# Reading the interface of a minibinder against a DUF1844 protein

Target, a bacterial DUF1844 domain-containing protein: MDTPETEAAPLPEINFASFIFSLSTTAMYHFGDFPDPVTKESQRNLPAAKQTIDILSILKTKTEGNLDEQEKQMLDGILYELRMRFIKEMTNP

Starting minibinder, 65 residues: QDEDEEEEEEIFEAIKEQLRKFFRRVINRIDFEDDEERREYEATMEALIDQDAEEWFNFLKRKNQ

The predicted pose of the binder on its target:
Amino acid sequence: MDTPETEAAPLPEINFASFIFSLSTTAMYHFGDFPDPVTKESQRNLPAAKQTIDILSILKTKTEGNLDEQEKQMLDGILYELRMRFIKEMTNP
Amino acid sequence: QDEDEEEEEEIFEAIKEQLRKFFRRVINRIDFEDDEERREYEATMEALIDQDAEEWFNFLKRKNQ
Repeated sequence: MDTPETEAAPLPEINFASFIFSLSTTAMYHFGDFPDPVTKESQRNLPAAKQTIDILSILKTKTEGNLDEQEKQMLDGILYELRMRFIKEMTNP
Repeated sequence: QDEDEEEEEEIFEAIKEQLRKFFRRVINRIDFEDDEERREYEATMEALIDQDAEEWFNFLKRKNQ
């Protein structure tokens, strides 16, 4: 007897990982990584991308010593990737 | 129309693929103790990818209405 799994899940829990994940996707949006489903175009806003990266940097400083190893490595990896992307965008306007 | 729906699904999958490419690079820098820990983390990341891709897709659709 099998129960179908067709119902949508409830809203996911908010935790530190999902929070910094959402901030990173906001930066990706501002880099123009998400094409608009209607216009098929994407928009870049490099000042907003920088602001989002700065927010993540503040979080790293304010959470120093309070993250488990996976949270720390995720945040560090996100910051590394976003900072490298920002440098690339600054050298290829 | 049916053609519009197909194009929207292509955009949705494109957003998911952008998220997957990004987080694959993030995950590859993590020192997991064993394969089970990595698989659990990857499963969590896939769930977040699906959720946020849907939220961004829906946000972008509403923005143009």

The site combined a helical face, including target F21, T25, M28, M74 and I78, with a loop running from target D33 to K40. The binder laid two helices across it: L19, F22, F23 and V26 came from helix 1, and M45, D52, W56 and L60 from helix 2.

All structures and binding effects here were computed, and none has been checked by experiment. Each round mutated the incumbent, meaning the best design up to that point. Residues belong to the binder unless marked as the target's.

## Round 1: D31P+Y41R

D31P+Y41R left predicted binding unchanged, and the starting design remained the incumbent. In the binder's loop, proline lost the backbone hydrogen bond from D31 to target Q73. On helix 2, arginine gave up the tyrosine's contacts with target Q70 and M74 but bonded to target Q73, possibly offsetting the loss.

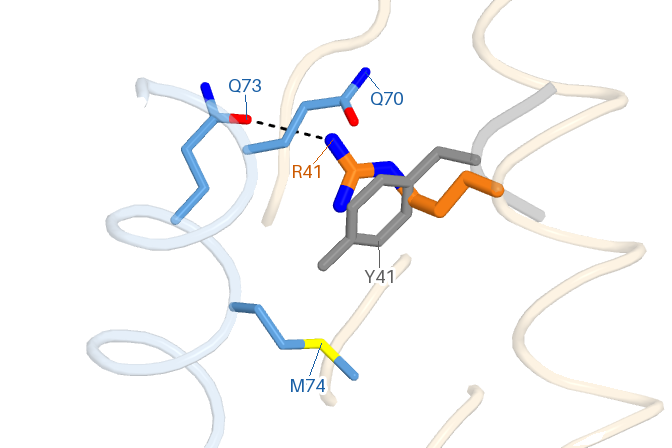
Y41R beside target Q70, Q73 and M74, with the old side chain gray, the new one orange and target residues blue. Throughout, dashed lines are the polar contacts of just the one model drawn; the description keeps to bonds found in a majority of the models.

## Round 2: E8D+Q18M

E8D+Q18M was predicted to be harmless, but offered no gain and was not kept. Both mutations were on helix 1. Position 8 went from no lasting contact to grazing target P37, while methionine rested against target D33 as glutamine had.

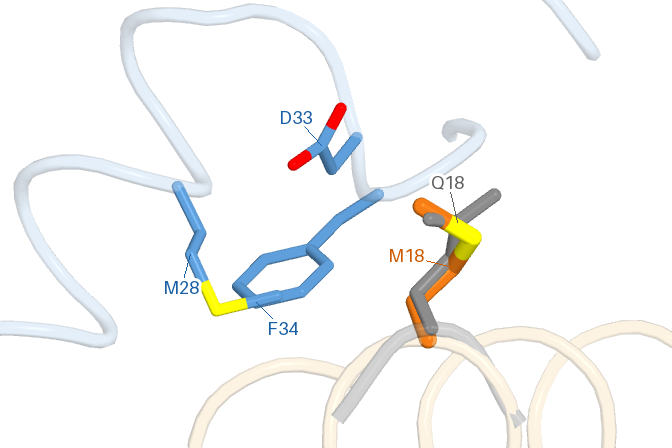
Q18M near target M28, D33 and F34.

## Round 3: Q18W+F23N

Q18W+F23N sharply reduced predicted binding. Q18 had touched target D33, and F23 had lain against target F21 and I78. The mutant could not be placed reliably, so it offered no new contacts to interpret. Putting a small polar amide on that hydrophobic patch was a plausible cause, although the tryptophan may have contributed.

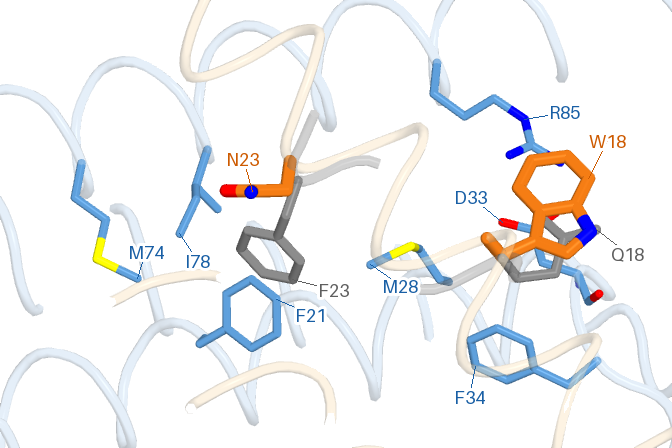
Q18W+F23N with target F21, D33, F34 and I78.

## Round 4: F32R+E37T

With F32R+E37T, predicted binding stayed level and the incumbent stood. Loop residue F32 had only brushed target Q70, to which E37 on helix 2 had hydrogen-bonded. Neither replacement held a contact, suggesting that these peripheral interactions were dispensable.

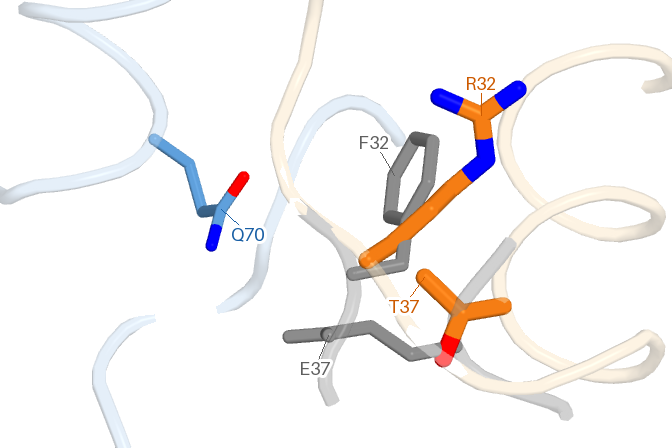
F32R+E37T around target Q70.

## Round 5: I15V+L19V+F23M

I15V+L19V+F23M was predicted to be harmful. On helix 1, V15 still reached target F34, but V19 exchanged target M28 for F21, and M23 exchanged target I78 for M74. All three positions stayed hydrophobic, so the smaller or more flexible side chains probably fitted the surface less well.

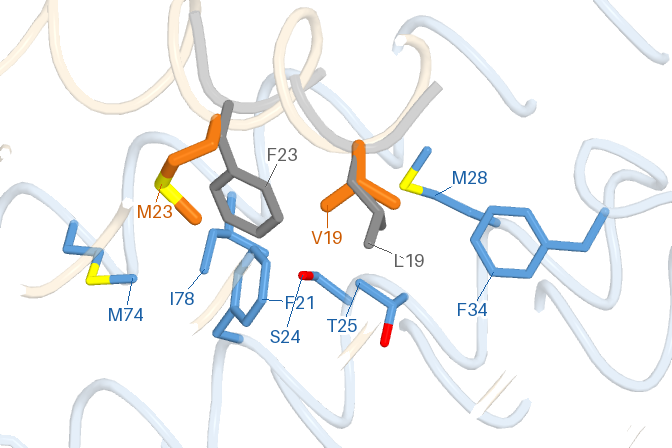
L19V+F23M among target F21, T25, M28, M74 and I78.

## Round 6: Y41F+F57L+L60R

Predicted binding fell with Y41F+F57L+L60R, all on helix 2. F41 retained target M74 but not Q70, and L57 lost the phenylalanine's contact with target P37. R60 still touched that proline, but met target Y29 through a hydrogen bond in place of leucine's nonpolar contact. The bond from W56 to target T25 also disappeared. A looser fit near the target loop may have been responsible.

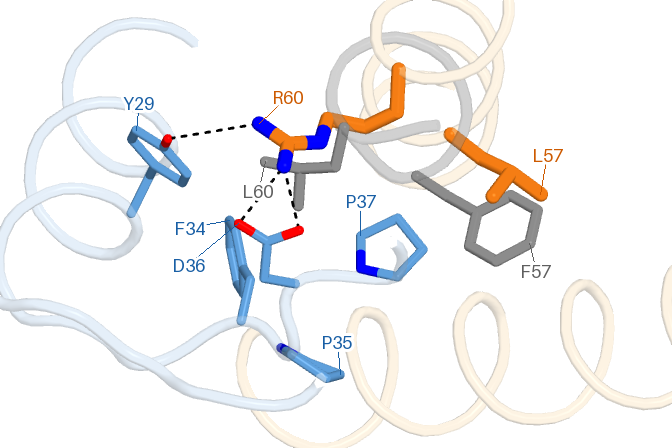
F57L+L60R beside target Y29, F34 and P37.

## Round 7: Q18W+I30N+Q51L

Q18W+I30N+Q51L reduced predicted binding. W18 spread beyond target D33 onto M28 and F34, N30 added a hydrogen bond to target Q70, and L51 newly reached target P12. These gains did not explain the result. The cost may have lain elsewhere, since F23 lost target I78, or in making loop position 30 polar.

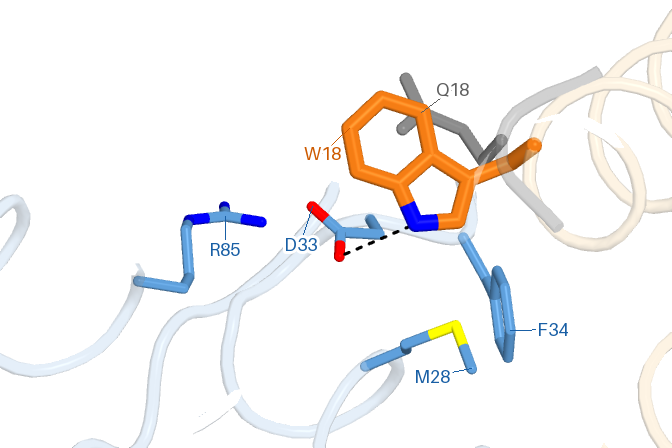
Q18W with target M28, D33 and F34.

## Round 8: Y41F+D52Q

Y41F+D52Q improved predicted binding and became the incumbent. F41 touched target Q70 and M74 just as tyrosine had. In the middle of helix 2, D52 had contacted target F21 and hydrogen-bonded to target S22. Glutamine lay across target F21, S22 and T25, moving its hydrogen bond to the threonine.

A longer, neutral side chain plausibly suited this spot because it could bond without holding a charge beside an aromatic ring. That made D52Q the likelier contributor, though it was not tried alone.

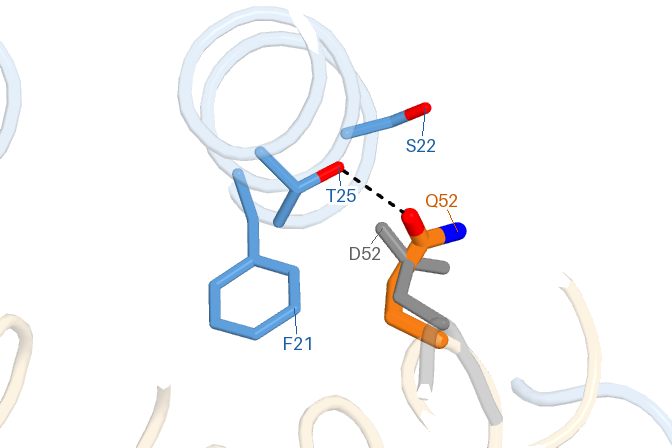
D52Q against target F21, S22 and T25.

## Round 9: E8K+E54D+L60A

Against the new incumbent, E8K+E54D+L60A was predicted to be harmful. Positions 8 and 54 had little or no target contact before or after. L60 had spanned target Y29, F34 and P37, whereas alanine reached only the proline, and nearby W56 lost its hold on target T25. Leucine's bulk may therefore have both covered the loop and supported the tryptophan.

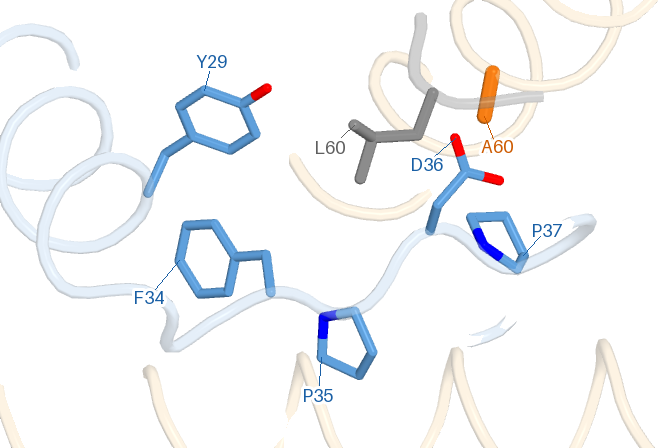
L60A near target Y29, F34 and P37.

## Round 10: F22H+R29E+L60R

Predicted binding was greatly reduced by F22H+R29E+L60R. F22 had nestled among target S24, M28, I78, E81 and L82. Histidine bonded to the serine but lost target I78 and E81. R29E, late in helix 1, removed a salt bridge to target E81 and contact with target Y80. R60 gained a salt bridge to target D36 while leaving target Y29 and F34. The new polar interactions apparently could not repay these losses.

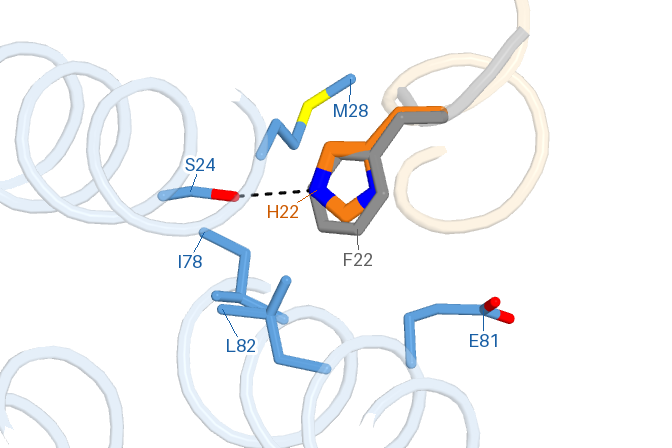
F22H among target S24, M28, I78, E81 and L82.

## Round 11: F22Q+M45W+L60R

F22Q+M45W+L60R was predicted to be very harmful. Q22 hydrogen-bonded to target S24 and kept target M28, but lost target I78, E81 and L82. On helix 2, W45 added contact with target I78, and R60 bonded to target Y29 and D36 while losing target F34. As in round 10, a polar residue at 22 came with arginine at 60, so their effects could not be separated.

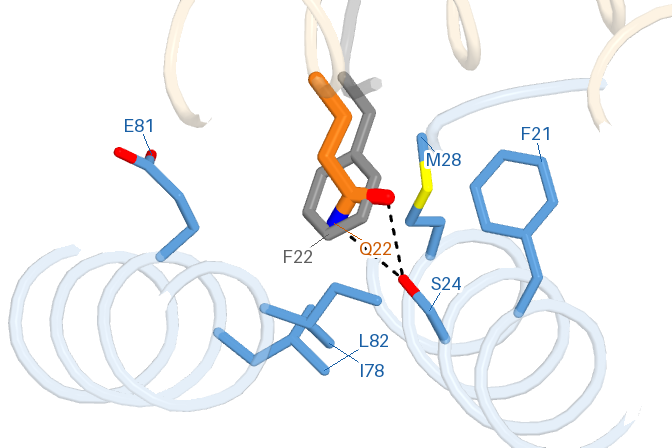
F22Q with target S24, M28, I78 and L82.

## Round 12: R29L+I30M+E37D

R29L+I30M+E37D was predicted to be helpful, and all three mutations joined Y41F+D52Q in the incumbent. L29 surrendered arginine's salt bridge to target E81 and instead lay against target G77, Y80 and E81. M30 kept isoleucine's partners, target Q73 and M74, while the shorter D37 lost the hydrogen bond to target Q70.

Glycine leaves room on a helix surface, and leucine may have filled that space beside the target's tyrosine ring. The individual contributions remained unresolved.

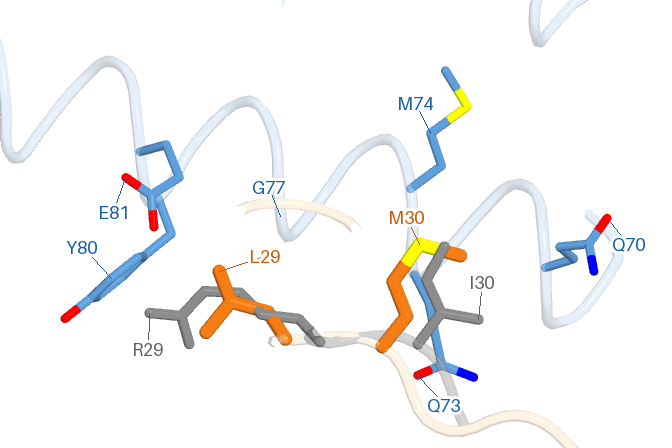
R29L+I30M beside target Q73, M74, G77, Y80 and E81.

## Round 13: I11T+Q18K+N64H

I11T+Q18K+N64H made no appreciable difference to predicted binding and was not carried forward. On helix 1, T11 kept target P35 and P37 but lost target K40, and K18 added a salt bridge to target D33. At the end of helix 2, H64 preserved asparagine's interactions with target D36 and V38. Small gains and losses may have cancelled.

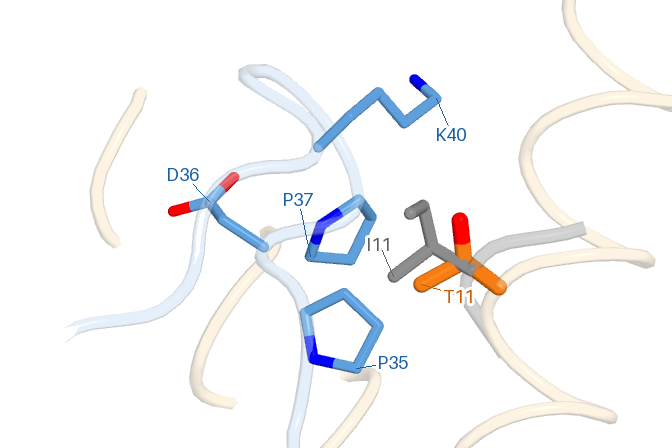
I11T near target P35, P37 and K40.

## Round 14: I11T+N64H

I11T+N64H left predicted binding unchanged, so the incumbent stayed. Both residues made the same contacts as in round 13, and K63 again lost its hydrogen bond to target Y29. Since omitting Q18K made little difference, its salt bridge had probably not been hiding a substantial penalty.

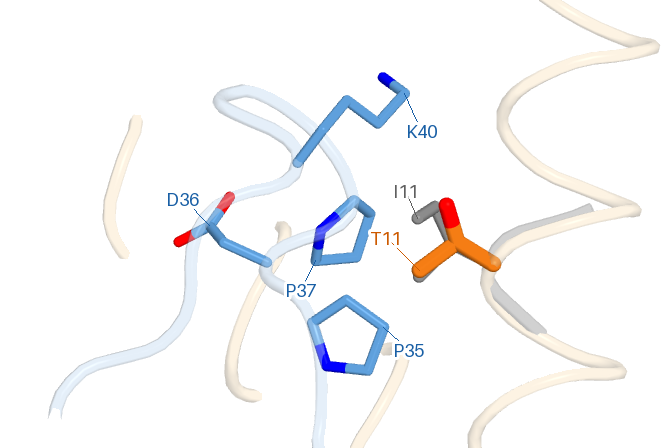
I11T alongside target P35, D36, P37 and K40.

## Round 15: F22K+M45L+Q51V

Predicted binding dropped with F22K+M45L+Q51V. Of the phenylalanine's partners, K22 kept only target M28, and it brought a positive charge close to target R85. L45 held target F21 but lost target M74, while V51 touched target P12 as glutamine had. Lost hydrophobic contact and charge repulsion were both plausible costs.

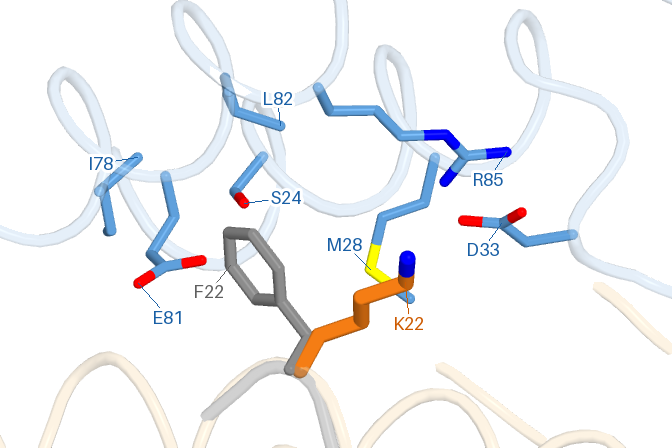
F22K with target M28, I78, E81, L82 and R85.

## Round 16: A14I+E46D

A14I+E46D was predicted to be harmless, without displacing the incumbent. Isoleucine reached from helix 1 to target P35, where alanine had made no lasting contact, and position 46 stayed off the interface. Extra nonpolar contact at this edge seemed to be worth little.

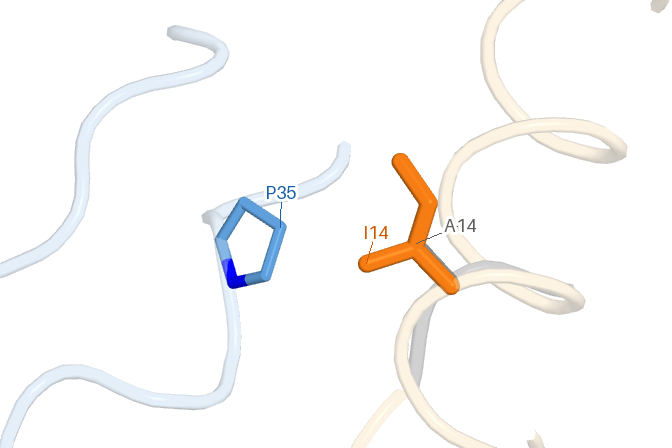
A14I next to target P35.

## Round 17: Q18K+N64H

Q18K+N64H was neutral for predicted binding and was not retained. K18 again paired with target D33, and H64 kept the hydrogen bond to target D36. Salt bridges at an interface's rim compete with water, which could explain why this one brought no evident benefit.

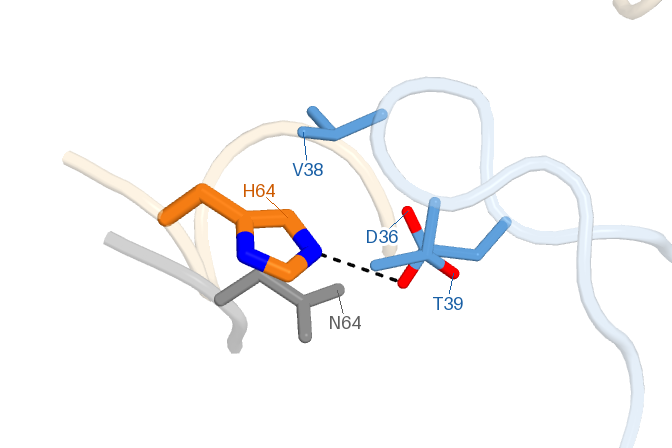
N64H beside target D36, V38 and T39.

## Round 18: F22L+F32L+F57I

F22L+F32L+F57I reduced predicted binding. L32 still skimmed target Q70 and I57 still met target P37, though L60 lost target F34. L22 retained target M28 and E81 but fell short of target I78 and L82. This suggested that position 22 needed the ring's reach as well as its hydrophobicity, although the other mutations could have shared the blame.

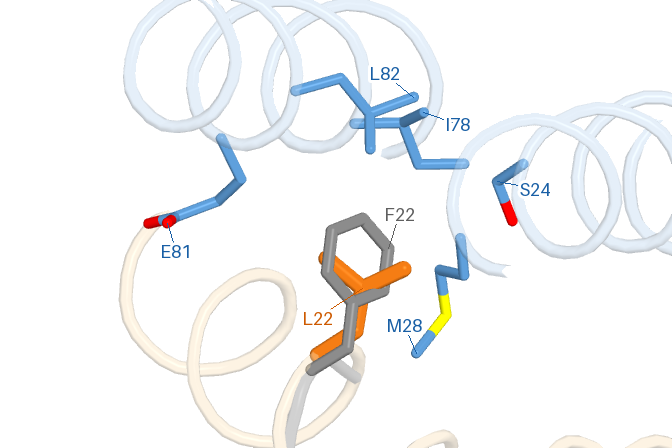
F22L among target M28, I78, E81 and L82.

## Round 19: L19F+V26Y

L19F+V26Y caused a large reduction in predicted binding. Both enlarged helix 1 residues kept their old partners, with F19 adding target F21 and Y26 adding target M74. Between them, however, F23 lost target F21 and I78, and farther away I11 lost target P35. The new rings probably crowded a surface that was already well filled.

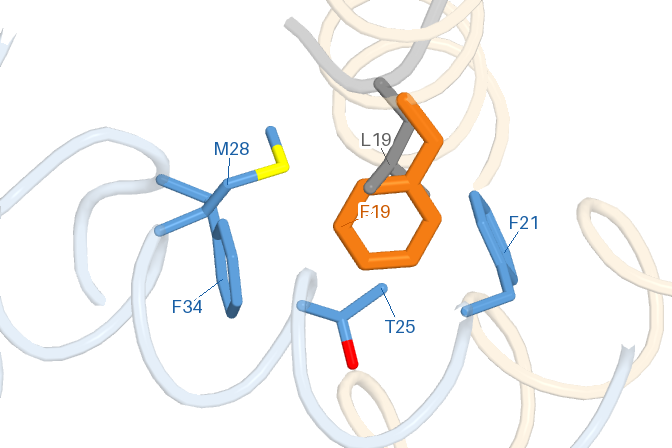
L19F against target F21, T25, M28 and F34.

## The final design and what the target wants

The best design came from round 12 and carried R29L+I30M+E37D+Y41F+D52Q. Its predicted binding was improved over the start, and its interface was modelled with confidence.

Final sequence: QDEDEEEEEEIFEAIKEQLRKFFRRVINLMDFEDDEDRREFEATMEALIDQQAEEWFNFLKRKNQ

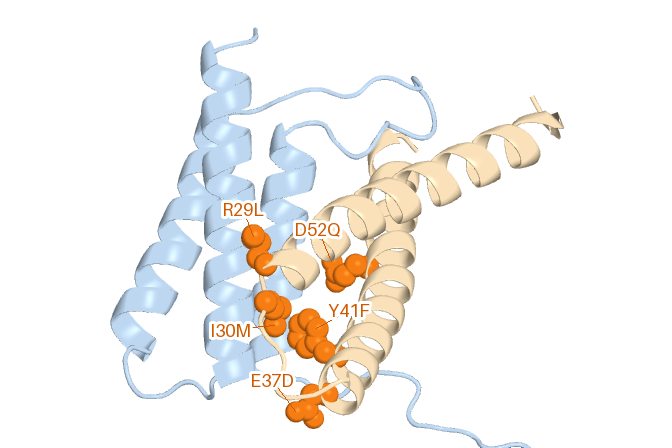
The final complex, with the target pale blue, the binder pale orange and side chains that differ from the start as orange spheres.

The predictions favored a closely fitted hydrophobic stripe on helix 1: L19 against target T25, M28 and F34, F22 reaching target I78 and L82, F23 against target F21 and I78, and a compact V26 over target G77. Every design that replaced L19, F22, F23 or V26 had reduced predicted binding, although mutations always came in groups. The same held for L60 on helix 2, which covered target Y29 and F34 together with the never-mutated W56.

Around that core, the favored combinations put leucine at 29 beside target G77 and Y80, methionine at 30 and phenylalanine at 41 against target M74, and a neutral glutamine at 52 bonded to target T25. Peripheral positions such as 11, 14 and 64 tolerated the changes tried without predicted benefit. The models argued against polar or charged residues at 22 and 23, alanine or arginine at 60, trimming the hydrophobic stripe, and putting aromatic rings at both 19 and 26. Extra contacts did not rescue predicted binding when the core lost its fit.